# Mutating a minibinder against a DUF1499 protein

The target is a DUF1499 domain-containing protein from Prymnesiophyceae.

Target sequence: MRLPQPARREMVGRFMGAAALFLTPMIAPALEVPTFSLKGAPGLGGLGGGEEKPLTSQLGVIGRGKDKTRSGILNACDKKGCVSSFAQGDAENYLPPWTYQPGYSTQSVSSFDSPLKKELRAEAAKKDRKSIETAFAELLEAVKATPGATIIKAEPEERYIYAEFKEGNAIDDVEWLLSTDSPIVGYRSSPRAGNDDKRQRGRIRDIRKSLALQGWKSVGRMPE

Starting binder: SLKKAYENFLKIRYKSDFPYFNLWEVKQFSNQVIDKVEKDPSNKKEALKYLKLVLEKILEYYEKKGDPEEIKKAKELFEEFKKELEKA

A model of the two together, with the target as the first chain:
């Protein structure tokens, strides 16, 4: 397997530059979250009467730290039906992220490639470079065009989209977060009720495929 | 547990015939580990252990590929996460 070569750095800076969304405080202490049955530990998990987690406690950008120096992530998953690119330590819920950059390589450049080949690839990549603003707009339009979608939040400056999807009586919450340091988009898709991960995977795949002609693709080898 | 999360992180990256590592995914795993320690500091020593193991695996991978820029970035990433973990 080869890793993508977005060749970007400032890992510390990216952590420090991220602005907190209102949704982040709602997940952590501000809500102490009443919709979990966990009066003593809202947002921490646990069992108290079998109450479902509140929608807001699992939504939003989290992980910015006490001093808000980190750029943030989306939640992993709290149940079988959920999928997330941020479920990095959970093989059953993990799905690879996407890239929006045409020509983005998921393989590292060999140190043995000739200098000319390396230069030609770099120049080609510059020619097709897509801005994060354009990527956000393309993604938002693809989400709006998806059957059953209702955009709840579309925050370009926070690189975040949250949409609600209705299919029959089922409601799914789907979020996307565009990275600041690479042309990679992570996402989380979870049913409000039940454990239907196939519906999540199918919708995510359909949206990605609708963007294929604009250069979007999965970064991993085991897409949706 | 952090041990299980680490094992699954590796399993996901070695599940196919063409294993892969990228710094974005290492970064997300590390952020989850730090978030867990911030919520429960008793995990701090174990968290540092597994972040170091992830670093060792990604360095082995990039050294095999001969990619010194990614090696440098991986080392820088680890030092920043170590700092963040010690603050938590």
């Amino acid at each position: 397997m080869r890793l993508p070569q977005p060749a970007r750095r400032e890992m510390v800076g990216r952590f420090m530059g991220a602005a907190a969304l209102f949704l982040t405080p709602m997940i952590a202490p501000a809500l102490e979250v009443p919709t979990f049955s966990l009066k003593g530990a809202p947002g921490l998990g646990g069992l108290g009467g079998g109450e479902e987690k509140p929608l807001t406690s699992q939504l939003g950008v989290i992980g910015r730290g006490k001093d808000k120096t980190r750029s943030g992530i989306l939640n992993a998953c709290d149940k079988k039906g959920c999928v997330s690119s941020f479920a990095q330590g959970d093989a059953e819920n993990y799905l690879p992220p996407w890239t929006y950059q045409p020509g983005y390589s998921t393989q590292s450049v060999s140190s043995f490639d000739s200098p000319l080949k390396k230069e030609l690839r770099a120049e080609a990549a510059k020619k097709d470079r897509k801005s994060i603003e354009t990527a956000f707009a393309e993604l938002l339009e693809a989400v709006k065009a998806t059957p059953g979608a209702t955009i709840i939040k579309a925050e370009p400056e926070e690189r975040y989209i949250y949409a609600e999807f209705k299919e029959g009586n089922a409601i799914d919450d789907v979020e996307w977060l565009l990275s600041t340091d690479s042309p990679i988009v992570g996402y989380r898709s979870s049913p409000r009720a039940g454990n239907d991960d196939k519906r999540q995977r199918g919708r995510i795949r359909d949206i990605r495929k609708s963007l294929a002609l604009q250069g979007w693709k999965s970064v991993g080898r085991m897409p949706e | 547990s952090l041990k299980k999360a680490y094992e699954n992180f590796l399993k996901i990256r070695y599940k196919s015939d063409f294993p892969y590592f990228n710094l974005w995914e290492v970064k997300q795993f590390s952020n989850q580990v730090i978030d867990k320690v911030e919520k429960d500091p008793s995990n701090k020593k174990e968290a540092l252990k597994y972040l170091k193991l992830v670093l060792e695996k990604i360095l082995e991978y990039y050294e095999k590929k001969g990619d010194p820029e990614e090696i440098k970035k991986a080392k820088e990433l680890f030092e920043e996460f170590k700092k963040e973990l010690e603050k938590a």

Every structure and binding outcome here is a computed prediction rather than a measurement.

1. Q: Can you tell me whether Y20D/E25D/L77A damages the interface? A: Yes, predicted binding suffers. Binder Y20, in a loop, and E25, in helix 2, both hydrogen-bond to target Y94. The shorter aspartates bond to target T106 and Q88 instead, so losing Y94 may be the cost. Binder position 77 makes no lasting contact either way. The starting binder remains the template, the best design so far.

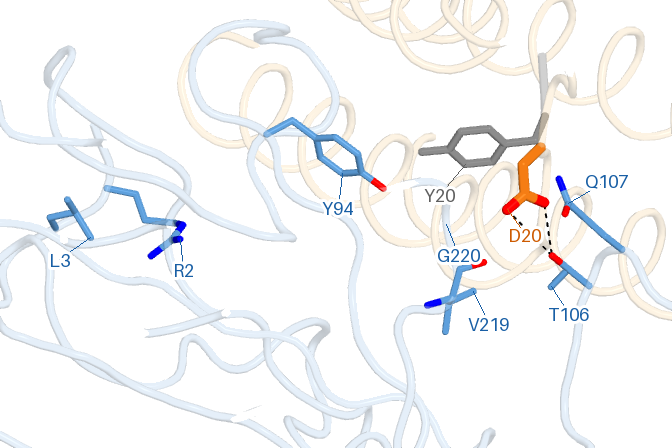
Y20D near target Y94 and T106, with the old side chain gray, the new one orange and target residues blue. In every panel, a dashed line is a polar contact in that particular model; a bond that most other predictions lack is treated as absent in the text.

2. Q: Is Q28P/N43L/E63K likely to be harmful to binding? A: Yes, it is predicted to be very harmful. Only binder position 28 is at the interface, where proline still rests against target F86 and Q88. Proline lacks a backbone NH, however, and may distort helix 2. Nearby, binder W24 leaves target P97, and binder E25 loses its bond to target Y94.

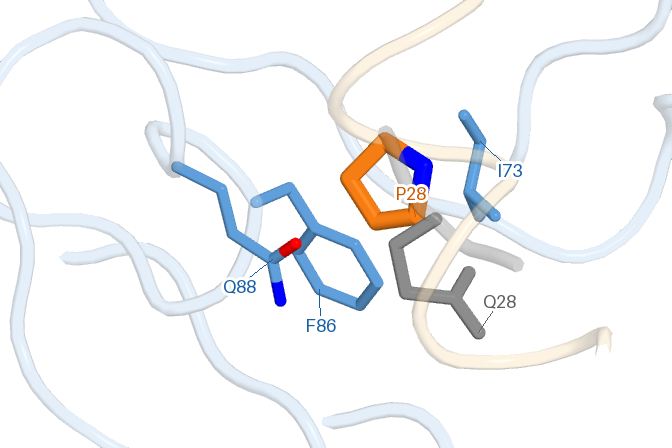
Q28P with target I73, F86 and Q88.

3. Q: Would you keep the K15G/Y20D/Q28P variant or drop it? A: Drop it; predicted binding falls sharply. Binder D20 finds no replacement for the tyrosine's bond to target Y94, and loop position 15 stays out of contact. The binder resettles, forming salt bridges to target R64, but these probably cannot offset a proline inside helix 2.

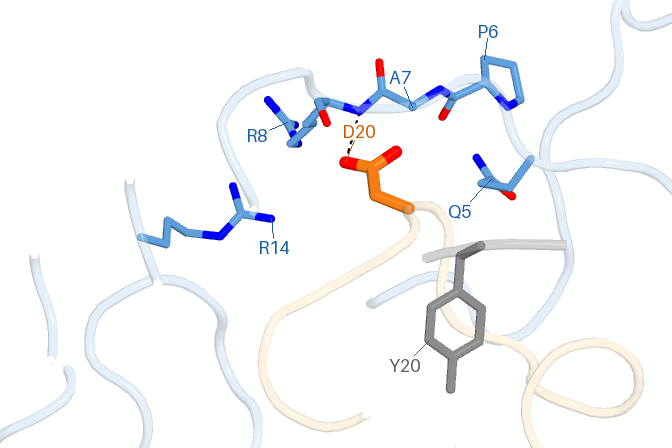
Y20D, with the old binder overlaid on the new pose, and target Q5, P6, A7, R8 and R14.

4. Q: Does R13F/N22I/K73E hurt binding? A: Yes, badly, in the model. Binder R13 in helix 1 hydrogen-bonds to the backbone of target Q88, which a phenylalanine side chain cannot do. I22 loses the binder loop's faint touch on target V219, while binder position 73 has no steady partner. Any of the three could contribute.

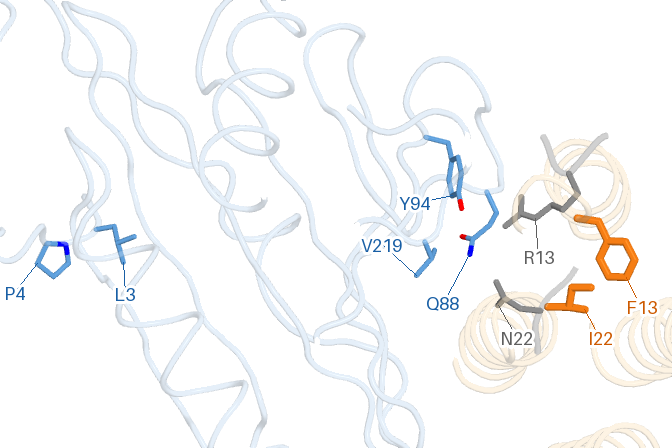
R13F and N22I with target Q88, Y94 and V219.

5. Q: Can you tell me whether F18V/Y20F/E70H weakens the interface? A: Yes, binding is expected to suffer. The smaller V18 gives up the binder's contact with target R221, and F20 lacks the hydroxyl that bonded to target Y94. Binder position 70 stays off the interface. The loop loses two footholds, a plausible cause.

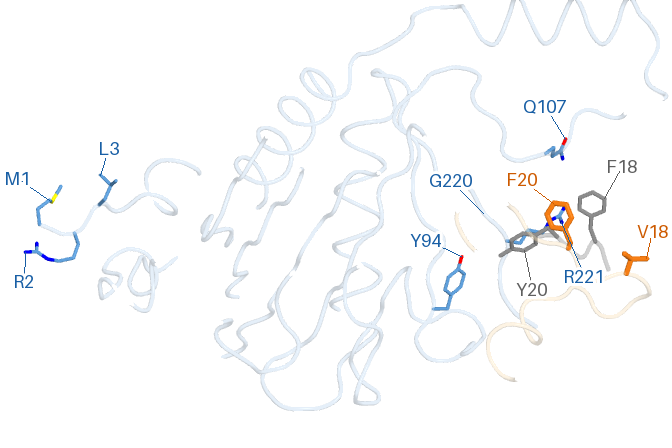
Y20F and F18V with target Y94, Q107, G220 and R221.

6. Q: Is K27T/E38K/E70Y likely to be harmful? A: Yes, the predicted loss is large. Two salt bridges vanish from helix 2: binder K27 to target D181, and binder E38 to target R70. Threonine is uncharged, and lysine would repel an arginine. Binder Y70 contacts nothing steadily. The binder docks differently altogether, suggesting these charge pairs help orient it.

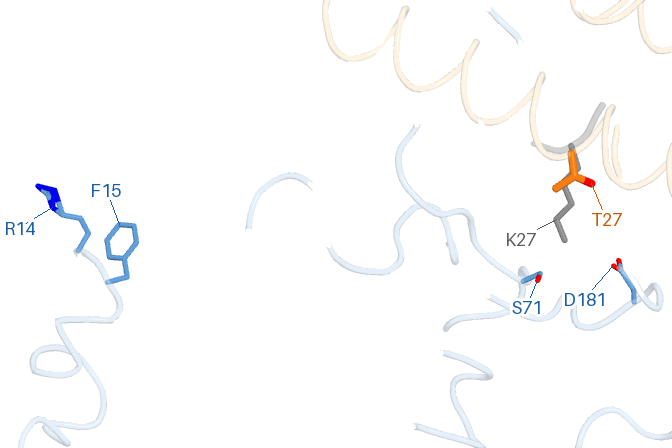
K27T with target R14, F15, S71 and D181.

7. Q: Would you keep or drop N8Q/Q32L/K65R? A: Drop it; the prediction is much worse. In the template, binder N8 and Q32 hydrogen-bond to the backbones of target G89 and F86, while binder K65 grazes target S108 and S111. Leucine cannot make Q32's bond, but the variant has no reliable modelled placement, so the cause is uncertain.

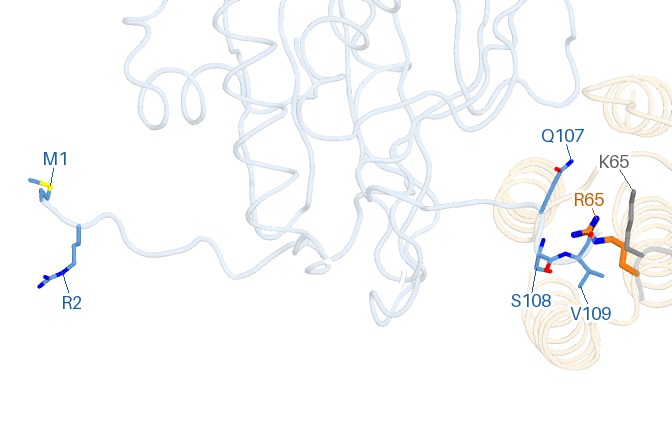
K65R with target Q107, S108 and V109.

8. Q: Does I34V/E38D/K65Q hurt binding? A: Yes, it is predicted to hurt. Binder I34 leans on target R70, and binder E38 forms a salt bridge with it. Both replacements are one carbon shorter and lose contact, probably for lack of reach. Binder Q65 in helix 3 gains contacts with target S108 and S110, apparently too little to compensate.

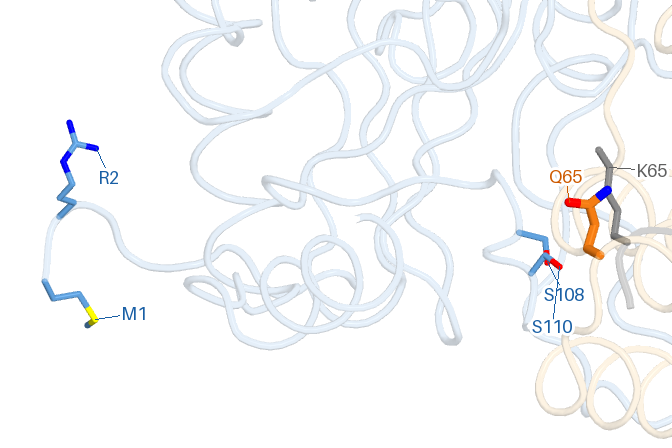
K65Q with target S108 and S110.

9. Q: Can you tell me whether R13F/K27E/Y61L damages the interface? A: Yes, modelled binding declines. Binder E27 hydrogen-bonds to target S71 and S179, but a salt bridge has become a likely repulsion from target D181. Binder F13 again loses the bond to target Q88, and binder position 61 has no steady contact before or after.

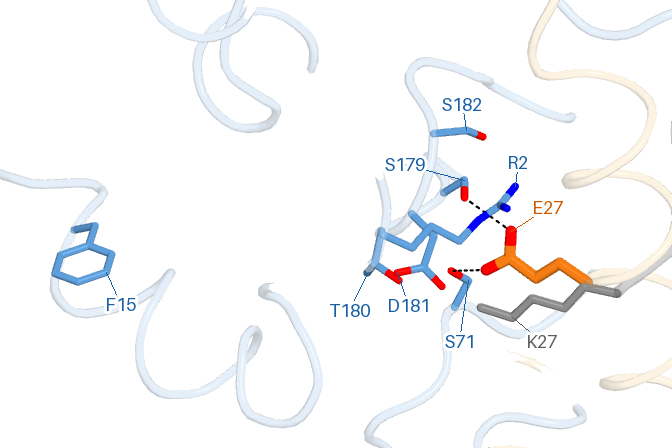
K27E with target S71, S179 and D181.

10. Q: Is F21N/E69Y/K73N likely to be harmful? A: Yes, the model suggests so. None of these binder positions holds the target before or after, so direct contacts do not explain the result. The binder does shift, with W24 losing its hydrogen bond to target S179. An effect on the binder's own fold is possible.

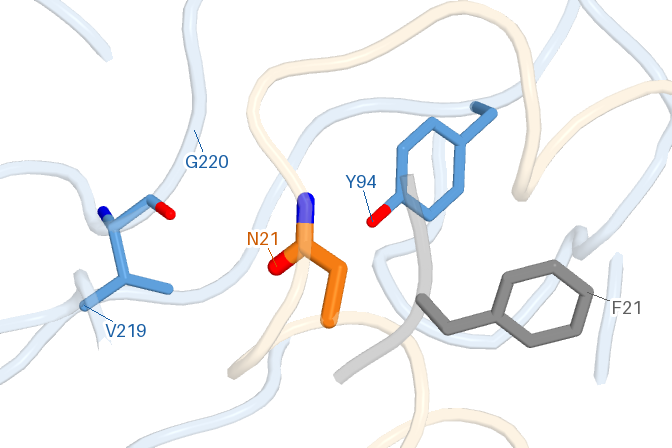
F21N, with the old binder overlaid on the new pose, and target Y94, V219 and G220.

11. Q: Would you keep or drop P19D/F29V/K65L? A: Drop it; computed binding is far worse. Binder D19 gains a salt bridge to target R221 and binder V29 settles against target Q88, while binder L65 loses only faint contacts. That hardly explains the fall. Perhaps the binder needs proline to shape its loop, or a bulky residue at 29 to support helix 2.

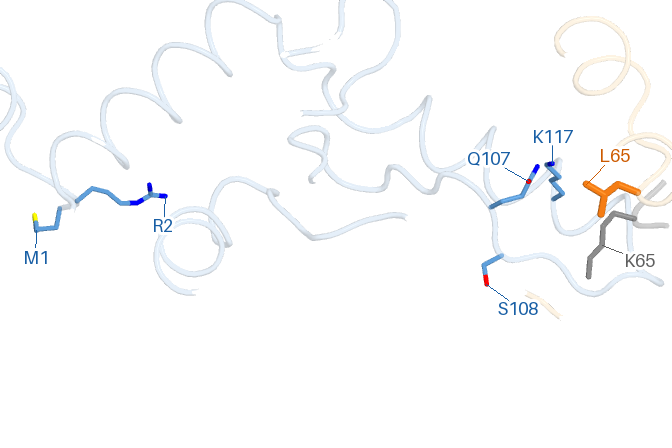
K65L with target Q107, S108 and K117.

12. Q: Does K15R/F29M/E80I hurt binding? A: Yes, the prediction worsens. Binder R15 brings a positive charge close to target R221, where repulsion is plausible. Binder M29 brushes target Q88 much as phenylalanine did, and binder I80 stays off the interface. Elsewhere, binder K87 loses its salt bridge to target D67.

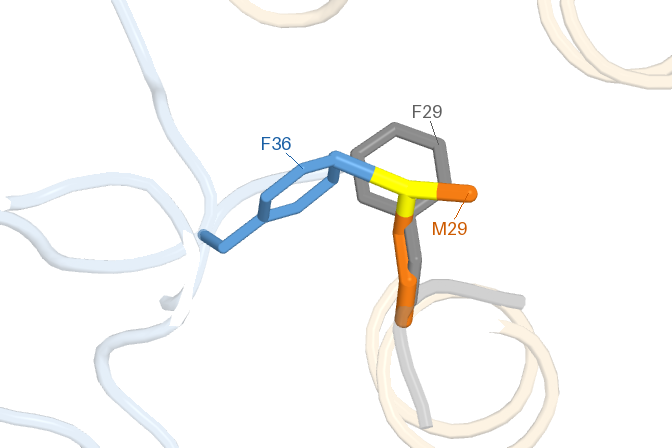
F29M, with the old binder overlaid on the new pose, and target F36.

13. Q: Can you tell me whether Y20H/F29L/Q32D damages the interface? A: Yes, predicted binding suffers greatly. Binder H20 trades the bond to target Y94 for contact with target T106 and R221. Binder L29 still just skims target Q88. Binder D32 loses glutamine's hold on target I73 and the F86 backbone, plausibly because aspartate is shorter and cannot donate that hydrogen bond.

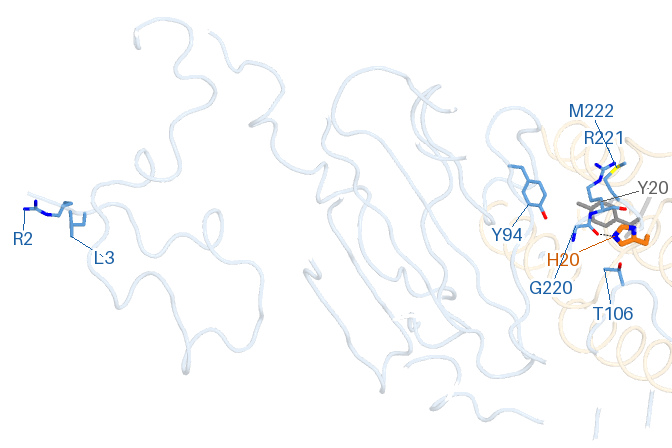
Y20H with target Y94, T106, G220 and R221.

14. Q: Is A5M/K15G/F21M likely to be harmful? A: No, it is predicted to help, and all three mutations enter the template. In helix 1, the longer M5 lies against target G89, which alanine only grazed. Binder G15 removes a positive charge from the loop facing target R221, and binder M21 has no steady contact. As the binder shifts, its E25 meets target P97 and its Q32 bond moves from the target's F86 backbone to Q88. No single mutation can be credited. Binder R13 and W24 lose hydrogen bonds here too, so those losses alone probably do not explain earlier setbacks.

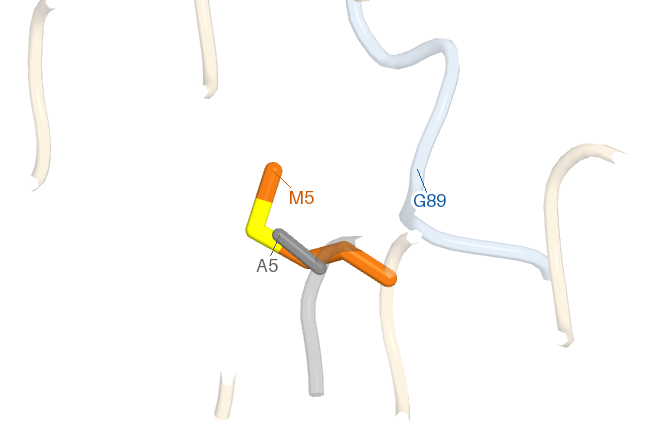
A5M with target G89.

15. Q: Would you keep or drop F18D/Y20D/Q28P? A: Drop it; predicted binding falls far below the new template. Binder D18 swaps target V109 for Q107. Binder Y20 now spans target S105, T106, Q107 and G220, but aspartate keeps only T106. Binder P28 loses target Q88, and binder E25 loses its bonds to target Q88 and Y94. A disturbed helix 2 is again a suspect.

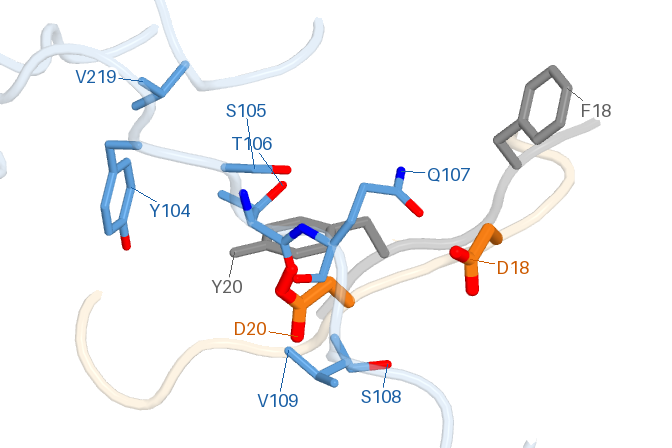
Y20D and F18D with target S105, T106, Q107 and V109.

16. Q: Does N8F/F18D/A88I hurt binding? A: No, it helps in the model, and all three are carried forward. Binder F8 gives up asparagine's hydrogen bond to target G89 but spreads its ring over target Q88, G89, D90, A91 and Y94. With Y20 and Q28 intact, binder D18 hydrogen-bonds to target S108, S110 and the V109 backbone, and through its own backbone to target R221. A small polar side chain seems to suit this serine-rich loop. Binder Y61 also gains target Q107 and F112, while I88 makes no steady contact. The individual contributions remain unseparated.

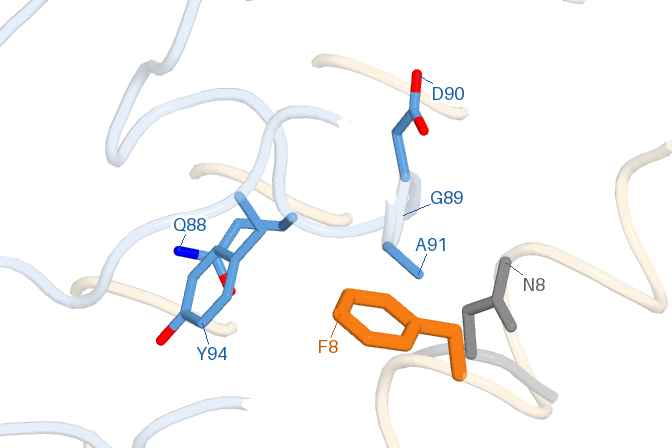
N8F with target Q88, G89, D90, A91 and Y94.

The best design overall is A5M/N8F/K15G/F18D/F21M/A88I, with a confidently modelled interface and predicted binding far better than the start's.

Final binder: SLKKMYEFFLKIRYGSDDPYMNLWEVKQFSNQVIDKVEKDPSNKKEALKYLKLVLEKILEYYEKKGDPEEIKKAKELFEEFKKELEKI

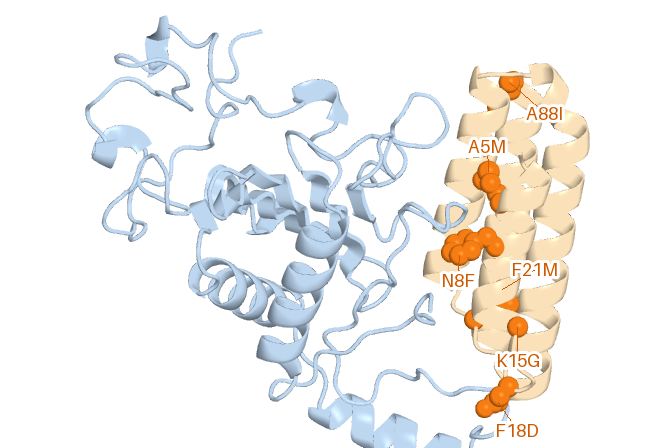
The final complex, with the target pale blue, the binder pale orange and side chains that differ from the start as orange spheres.

What does this target want? The predictions favor covering its Q88–Y94 loop with large hydrophobic side chains, such as binder M5, F8, F9 and I12, supported by hydrogen bonds from binder R13 and E25. They favor an intact helix 2, with binder W24 against target F86, P97 and I184, and glutamines at 28 and 32 along target F86–G89. Target T106–F112 is met by binder aspartate 18, proline 19 and tyrosines 20 and 61. Charges are best paired: binder K27 with target D181, D35 with target R64, and E84 with target R70.

Since mutations always came in threes, the cautions are inferences. The predictions argue against proline at binder position 28, replacing binder Y20 or R13, shortening side chains that reach target R70, and placing like charges beside target D181 or R221.